# Reading a CheW-like Surface Through Trial Substitutions

How does a small protein hold a surface that is greasy in one place and charged in the next? The target is a CheW-like domain-containing protein from Campylobacterales; domains of this family are best known from bacterial chemotaxis signalling. The site offers I23, I29, V97 and M100 as oily ground, with R27, E28, R52 and D99 as charges close by. A binder must cover the first without leaving the second unanswered.

The binder is a nanobody, which reaches the target through three loops: CDR1, CDR2 and CDR3. Its residues are numbered straight along the chain, not by an antibody scheme. Both proteins have an R52, so watch whose is meant.

Every structure here is a computer model, and every effect on binding is a prediction drawn from such models, not a measurement.

Target sequence: MSIIESNQLLTFKLGNETYGIQISKVREILTYPTVTPIPDASRWVKGVINLRGEVAPVIDLRVRFNINNDPVYTNRTIIIAVKTQDARMIGLVVDEVSDMENAELDRLYPAPDMGTSIAPEYLKGLFKKEDKMIVILDIDRILDKEEMQKLSRQSPETTHVLSASA

Starting nanobody: QVQLVESGGGLVQAGGSLRLSCAASRSLSHMFTMGWYRQAPGKQRELVADIRIAGYPYYADSVKGRFTIARDNAKNTAYLQMNSLKPEDTAVYYCNAHDISRGGEYLWGQGTQVTVSS

The starting design is the first incumbent. Each trial alters the incumbent of the moment, and a variant predicted to bind better takes its place.

## Trial 1: Y58M with S101R

Q: Y58 sits in CDR2 and S101 in CDR3. Claim: the Y58M, S101R variant and the incumbent bind the target about equally. True or false?

A: False; the variant is predicted to bind worse, and the incumbent stays. Y58 lies against the target's R52, while S101 only grazes S98 and D99. In the variant, neither M58 nor R101 is placed with confidence. Methionine gives up an aromatic ring that can suit an arginine, which may matter, but the pair cannot be separated.

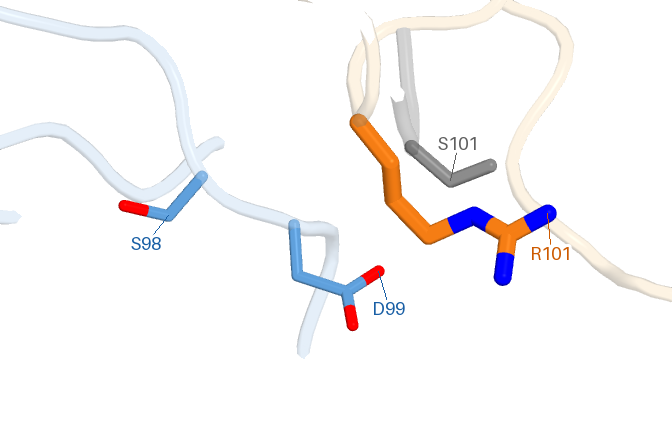
Close-up of S101R, with the old side chain gray, the new one orange, and the target's S98 and D99 blue. These views use one predicted model apiece and draw its polar contacts as dashes; the description keeps to bonds found in a majority of the models.

## Trial 2: F32V

Q: F32 is in CDR1. Answer with up, down, or flat: how does F32V affect binding?

A: Down, and by a large predicted margin, so the incumbent stays. F32 covers a wide patch of the target: I23, V26, R27, E28 and I29. V32 has no reliable placement. Valine is oily too, but much smaller and without a ring, so it probably cannot fill the same space.

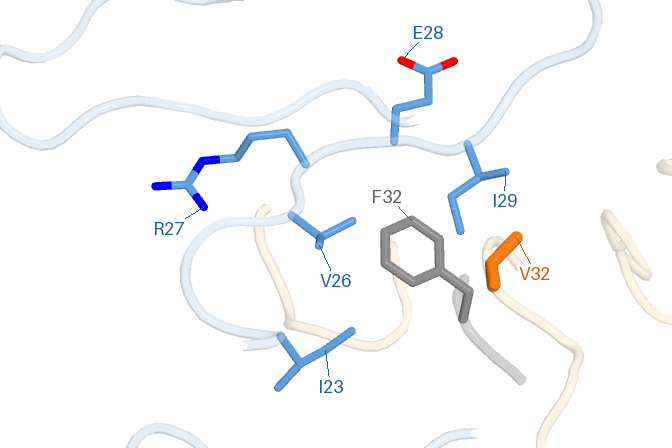
Close-up of F32V, with the target's I23, V26, R27, E28 and I29.

## Trial 3: M31I with I100V

Q: M31 is in CDR1 and I100 in CDR3. Rate M31I plus I100V as positive, negative, or null for affinity.

A: Positive, most likely; the variant becomes the incumbent, carrying both substitutions. The contacts do not explain why. Residue 31 brushes the target's M100 before and after. I100 packs against I29, V97, D99 and M100, whereas V100 keeps only M100, and the binder's Y56 loses a hydrogen bond to R27. Both new side chains remain oily, which at least suits this ground.

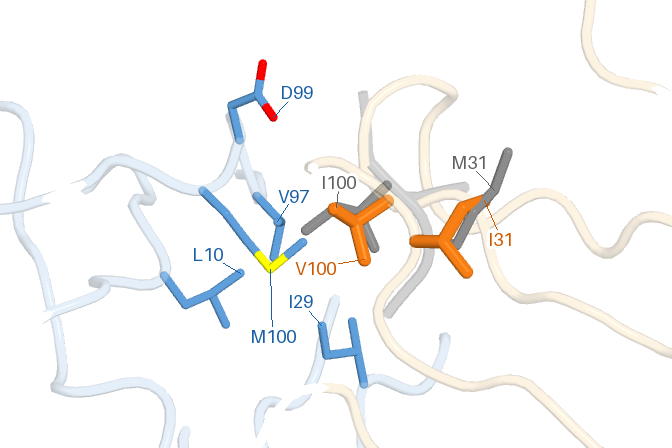
Close-up of I100V and M31I, with the target's L10, I29, V97, D99 and M100.

## Trial 4: H30G

Q: H30 is another CDR1 residue. Up, down, or flat: binding after H30G?

A: Down, by prediction, and the incumbent stays. H30 hydrogen-bonds to the target's D99 and rests against it. G30 has no side chain to do either, and only skims D99 and M100. The lost polar partner for D99 is a likely reason. V100 also loses its packing on M100.

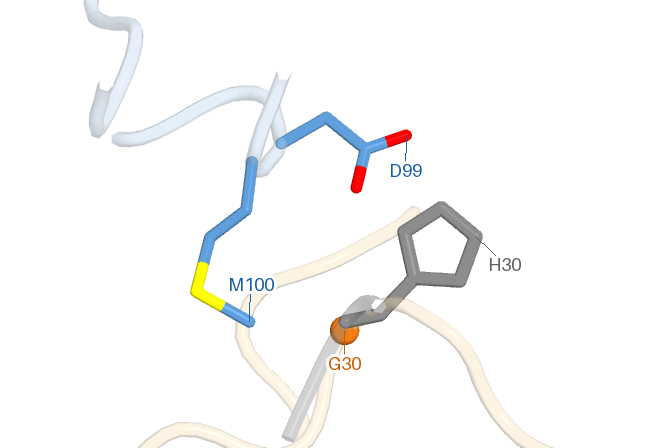
Close-up of H30G, with the target's D99 and M100.

## Trial 5: I53V

Q: I53 is in CDR2. Claim: the I53V variant and the incumbent bind the target about equally. True or false?

A: False; the variant is predicted to bind better. It becomes the incumbent, adding I53V to M31I and I100V. I53 touches the target's I23 and M100, while V53 keeps I23 alone, and V100 again drops M100. By contacts this looks like a loss, so they do not account for the gain. Valine does stay oily against I23.

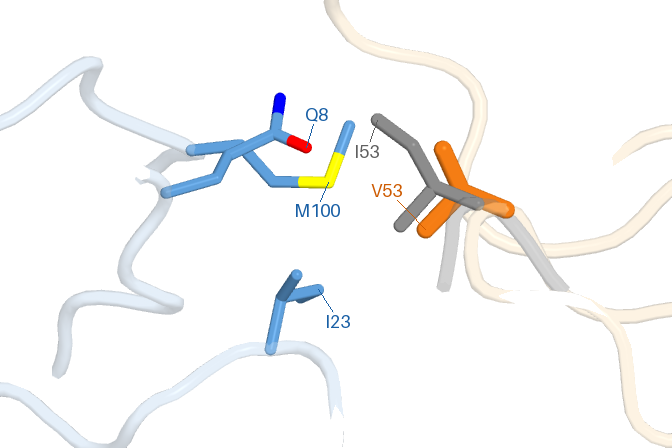
Close-up of I53V, with the target's Q8, I23 and M100.

## Trial 6: R52Y with V53A

Q: These CDR2 neighbors change together. Answer with up, down, or flat: how does the R52Y, V53A variant affect binding?

A: Down, with a large predicted drop; the incumbent stays. The binder's R52 forms a salt bridge with the target's E28, hydrogen-bonds to the backbone of R27 and packs against R27, despite lying near the target's own R52. V53 covers I23. Neither replacement is confidently placed. Tyrosine lacks the positive charge and alanine is small, but the share owed to each is unknown.

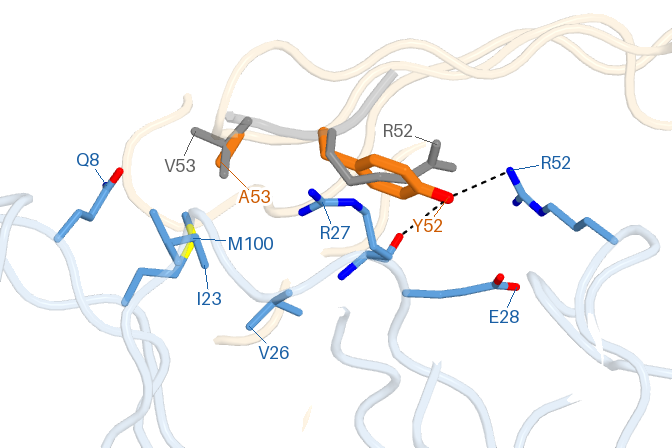
Close-up of R52Y and V53A, with the target's Q8, I23, V26, R27, E28, R52 and M100.

## Trial 7: D50Y

Q: D50 is in CDR2. Rate D50Y as positive, negative, or null for affinity.

A: Negative, most likely, and strongly so; the incumbent stays. D50 makes a salt bridge with the target's R52. Y50 hydrogen-bonds to E28 instead, leaving that arginine without its acidic partner. Losing the negative charge is the probable cost, and one new hydrogen bond does not appear to repay it.

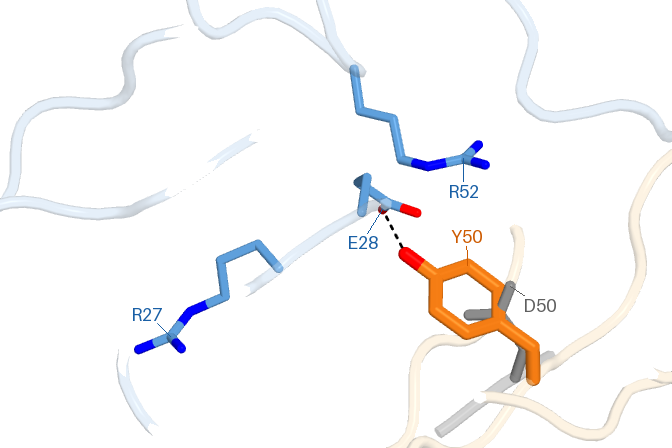
Close-up of D50Y, with the target's R27, E28 and R52.

## Trial 8: I31V with Y56L

Q: Residue 31 is in CDR1 and Y56 in CDR2. Up, down, or flat: binding after I31V plus Y56L?

A: Down, again by a large predicted margin, and the incumbent stays. Residue 31 grazes M100 either way. Y56 hydrogen-bonds to the backbone of the target's S24 and packs on R27, while L56 holds no lasting contact. Leucine has no hydroxyl to hydrogen-bond with, a plausible part of the loss, though the two substitutions are not tested apart.

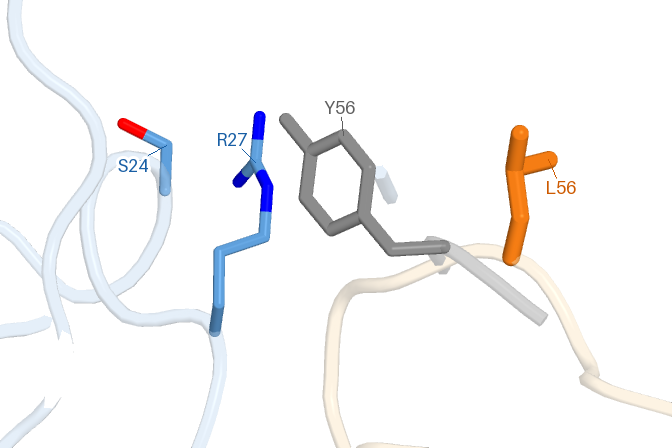
Close-up of Y56L, with the target's S24 and R27.

## Trial 9: R52K with Y58S

Q: Both positions are in CDR2. Claim: the R52K, Y58S variant and the incumbent bind the target about equally. True or false?

A: False; the variant is predicted to bind worse, and the incumbent stays. K52 keeps the salt bridge with the target's E28 but loses the packing and backbone hydrogen bond at R27. S58 trades packing on the target's R52 for a hydrogen bond to it. Serine's small side chain may cover less, but either substitution could be to blame.

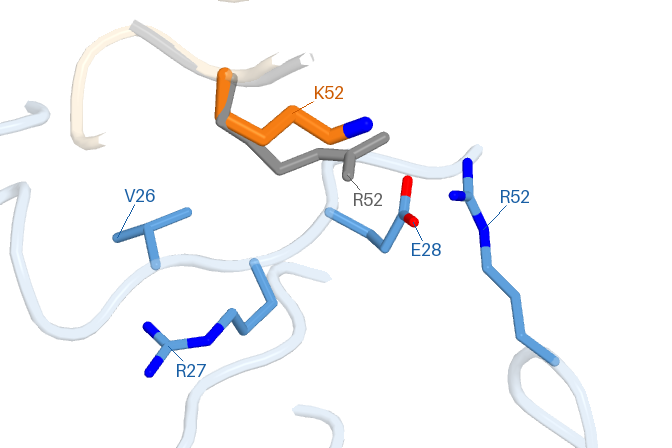
Close-up of R52K, with the target's V26, R27, E28 and R52.

## Trial 10: V100Q with S101H

Q: These two sit side by side in CDR3. Answer with up, down, or flat: how does the V100Q, S101H variant affect binding?

A: Down, with a large predicted loss; the incumbent stays. V100 packs on the target's V97 and D99, and S101 skims S98 and D99. Neither new side chain has a trustworthy position. Polar glutamine is a poor match for oily V97, a reasonable suspicion that the pairing with S101H leaves unproven.

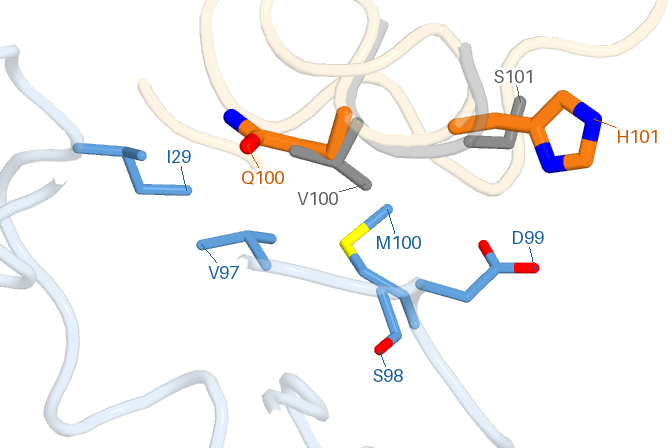
Close-up of V100Q and S101H, laid onto the earlier design's pose, with the target's I29, V97, S98, D99 and M100.

## Trial 11: R52H

Q: The binder's R52 now changes alone. Rate R52H as positive, negative, or null for affinity.

A: Negative, most likely, and the incumbent stays. H52 gives up the salt bridge with the target's E28 and the contacts with R27. It gains packing on I23 and a hydrogen bond to the backbone of V26, while V53 and V100 both reach M100. With contacts lost and gained, the model does not show which change decides the result.

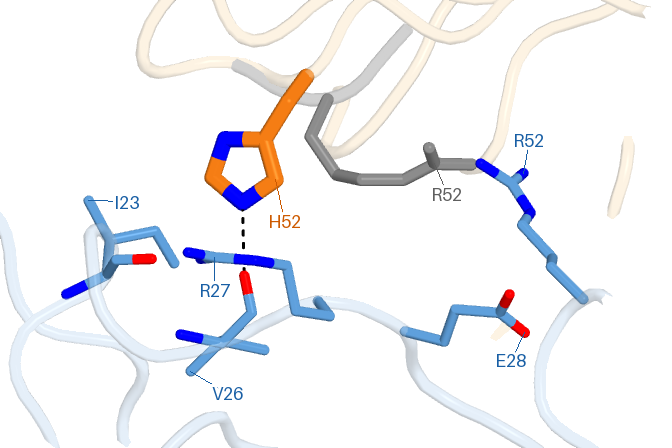
Close-up of R52H, with the target's I23, V26, R27, E28 and R52.

## Trial 12: Y106L

Q: Y106 is in CDR3. Up, down, or flat: binding after Y106L?

A: Down, by prediction, and the incumbent stays. Y106 packs on A164, near the end of the target chain, and L106 finds no stable contact there. Leucine is oily but not aromatic, so the missing ring may be what counts.

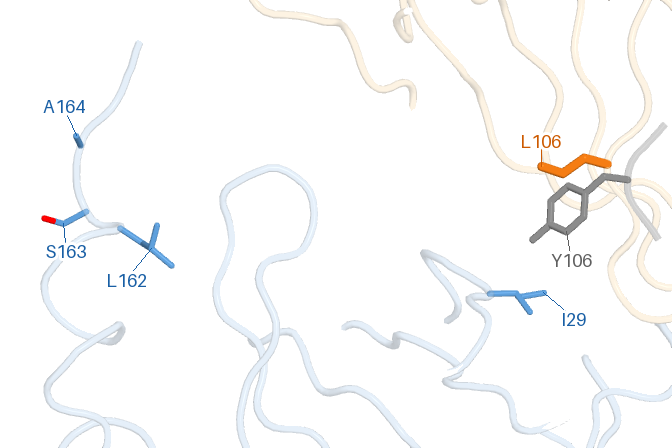
Close-up of Y106L, with the target's I29, L162, S163 and A164.

## Trial 13: S29N with R52E

Q: S29 is in CDR1 and R52 in CDR2. Claim: the S29N, R52E variant and the incumbent bind the target about equally. True or false?

A: False; the variant is predicted to bind worse, and the incumbent stays. S29 brushes Q8 and M100, and N29 only M100. E52 loses the salt bridge with the target's E28 and merely grazes V26 and R27, while Y56 loses its hydrogen bond to S24. Placing an acid near acidic E28 is a likely problem, though S29N changes too.

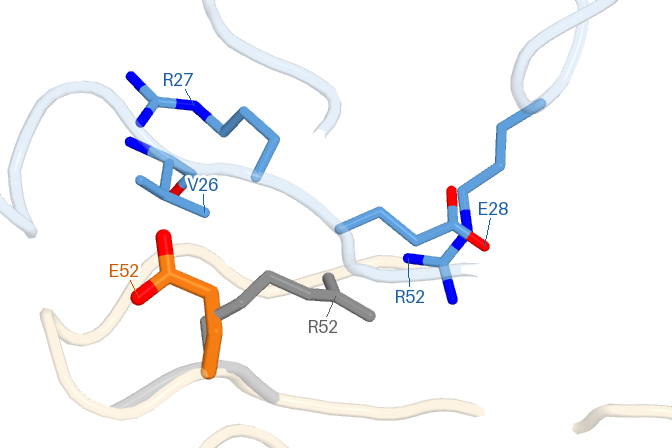
Close-up of R52E, with the target's V26, R27, E28 and R52.

## Trial 14: Y56D

Q: Y56 in CDR2 becomes an acid. Answer with up, down, or flat: how does Y56D affect binding?

A: Down, by prediction, and the incumbent stays. D56 does form a salt bridge with the target's R27, but the packing there and the hydrogen bond to S24's backbone disappear. The binder's R52 also shifts its hydrogen bond to the backbone of V26. Aspartate lacks tyrosine's broad ring, and charge pairing alone seems not to make up for it.

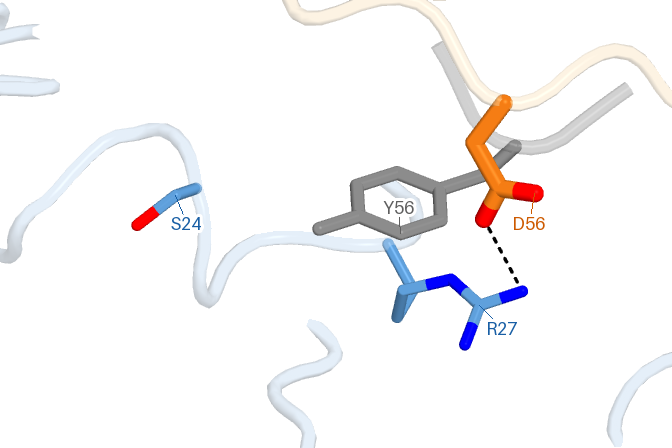
Close-up of Y56D, with the target's S24 and R27.

## Trial 15: S101R with Y106W

Q: Both residues are in CDR3. Rate S101R plus Y106W as positive, negative, or null for affinity.

A: Positive, most likely; the variant becomes the incumbent, adding both substitutions to M31I, I53V and I100V. S101 grazes S98 and D99, whereas R101 packs on D99, where opposite charges plausibly help. W106 no longer holds the target's A164, yet V100 now reaches L10 and M100. The two substitutions share any credit.

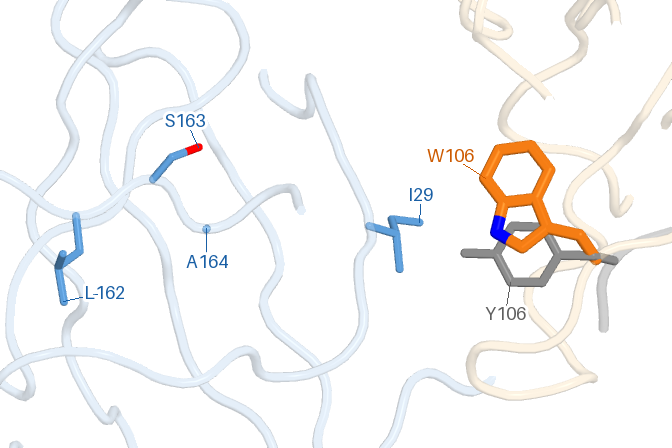
Close-up of Y106W, with the target's I29, L162, S163 and A164.

## Trial 16: S29N with R52T

Q: CDR1 and CDR2 change together here. Up, down, or flat: binding after S29N plus R52T?

A: Flat, by prediction, so the incumbent stays. N29 grazes M100 just as S29 does. T52 still packs on the target's R27 but loses the salt bridge with E28 and the backbone hydrogen bond. Y56 drops S24 and V100 drops M100. The contacts suggest a loss that the prediction does not show.

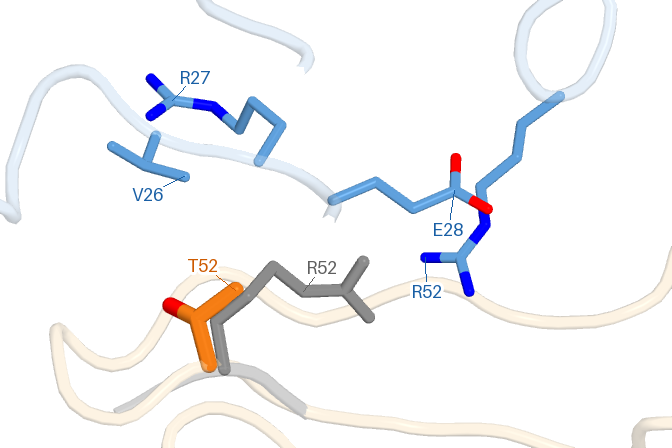
Close-up of R52T, with the target's V26, R27, E28 and R52.

## Trial 17: S29L with D50Q

Q: S29 is in CDR1 and D50 in CDR2. Claim: the S29L, D50Q variant and the incumbent bind the target about equally. True or false?

A: False; the variant is predicted to bind far worse, and the incumbent stays. D50 pairs with the target's R52, though it lies close to acidic E28. Neither L29 nor Q50 is confidently placed. Glutamine is polar but uncharged, so the lost salt bridge is a likely factor, with S29L's part unknown.

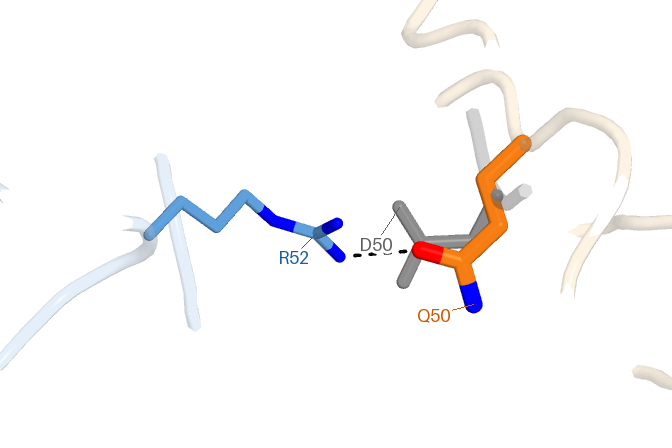
Close-up of D50Q, with the target's R52.

## The design that stands at the end

The best design is the one from trial 15, carrying M31I, I53V, I100V, S101R and Y106W. It is predicted to bind far better than the starting nanobody.

Final nanobody: QVQLVESGGGLVQAGGSLRLSCAASRSLSHIFTMGWYRQAPGKQRELVADIRVAGYPYYADSVKGRFTIARDNAKNTAYLQMNSLKPEDTAVYYCNAHDVRRGGEWLWGQGTQVTVSS

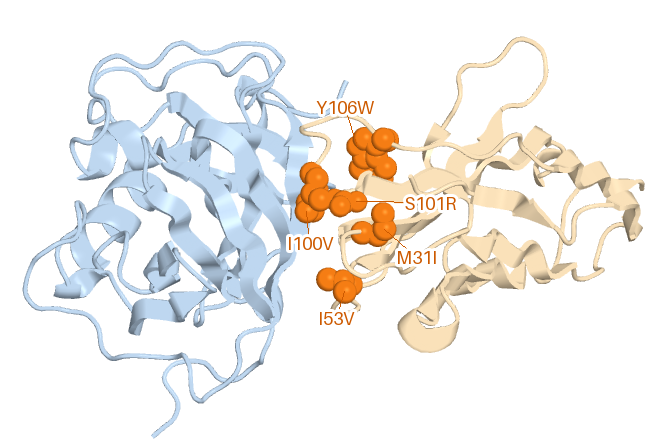
The whole final complex, with the target pale blue, the binder pale orange, and the side chains that differ from the start as orange spheres.

## What this target wants from a binder

The predictions favor a large aromatic at position 32, spread over the target's I23 to I29 stretch; valine alone there is costly. They favor an acid at 50 to pair with the target's R52, since neutral tyrosine fails alone and glutamine fails in a pair. At 56 they favor tyrosine, which combines a ring over R27 with a hydrogen bond to S24; aspartate supplies only charge, and leucine does poorly in company.

Around D99, histidine at 30 is worth keeping over glycine. Arginine at 101 looks useful in the final setting, but it appears in both a losing and a winning pair. Small oily side chains suit 53 and 100: valine at 53 improves the prediction alone, while valine at 100 arrives with M31I. Polar glutamine at 100 is best avoided, though its one trial is shared.

Position 52 asks for more caution. Arginine is a sound choice facing E28, and histidine alone is worse, yet threonine beside S29N comes out level, so the salt bridge is not strictly required. An acid there looks unwise. Tyrosine at 58 seems worth keeping, but its replacements are never tested alone. At 106, leucine is worse than tyrosine, and tryptophan is accepted within a winning pair.

The broad lesson is to cover the oily patch with side chains that fit, answer the target's R52 and D99 with suitable partners, and not judge a substitution by counting contacts, since two of the gains here come with contacts lost.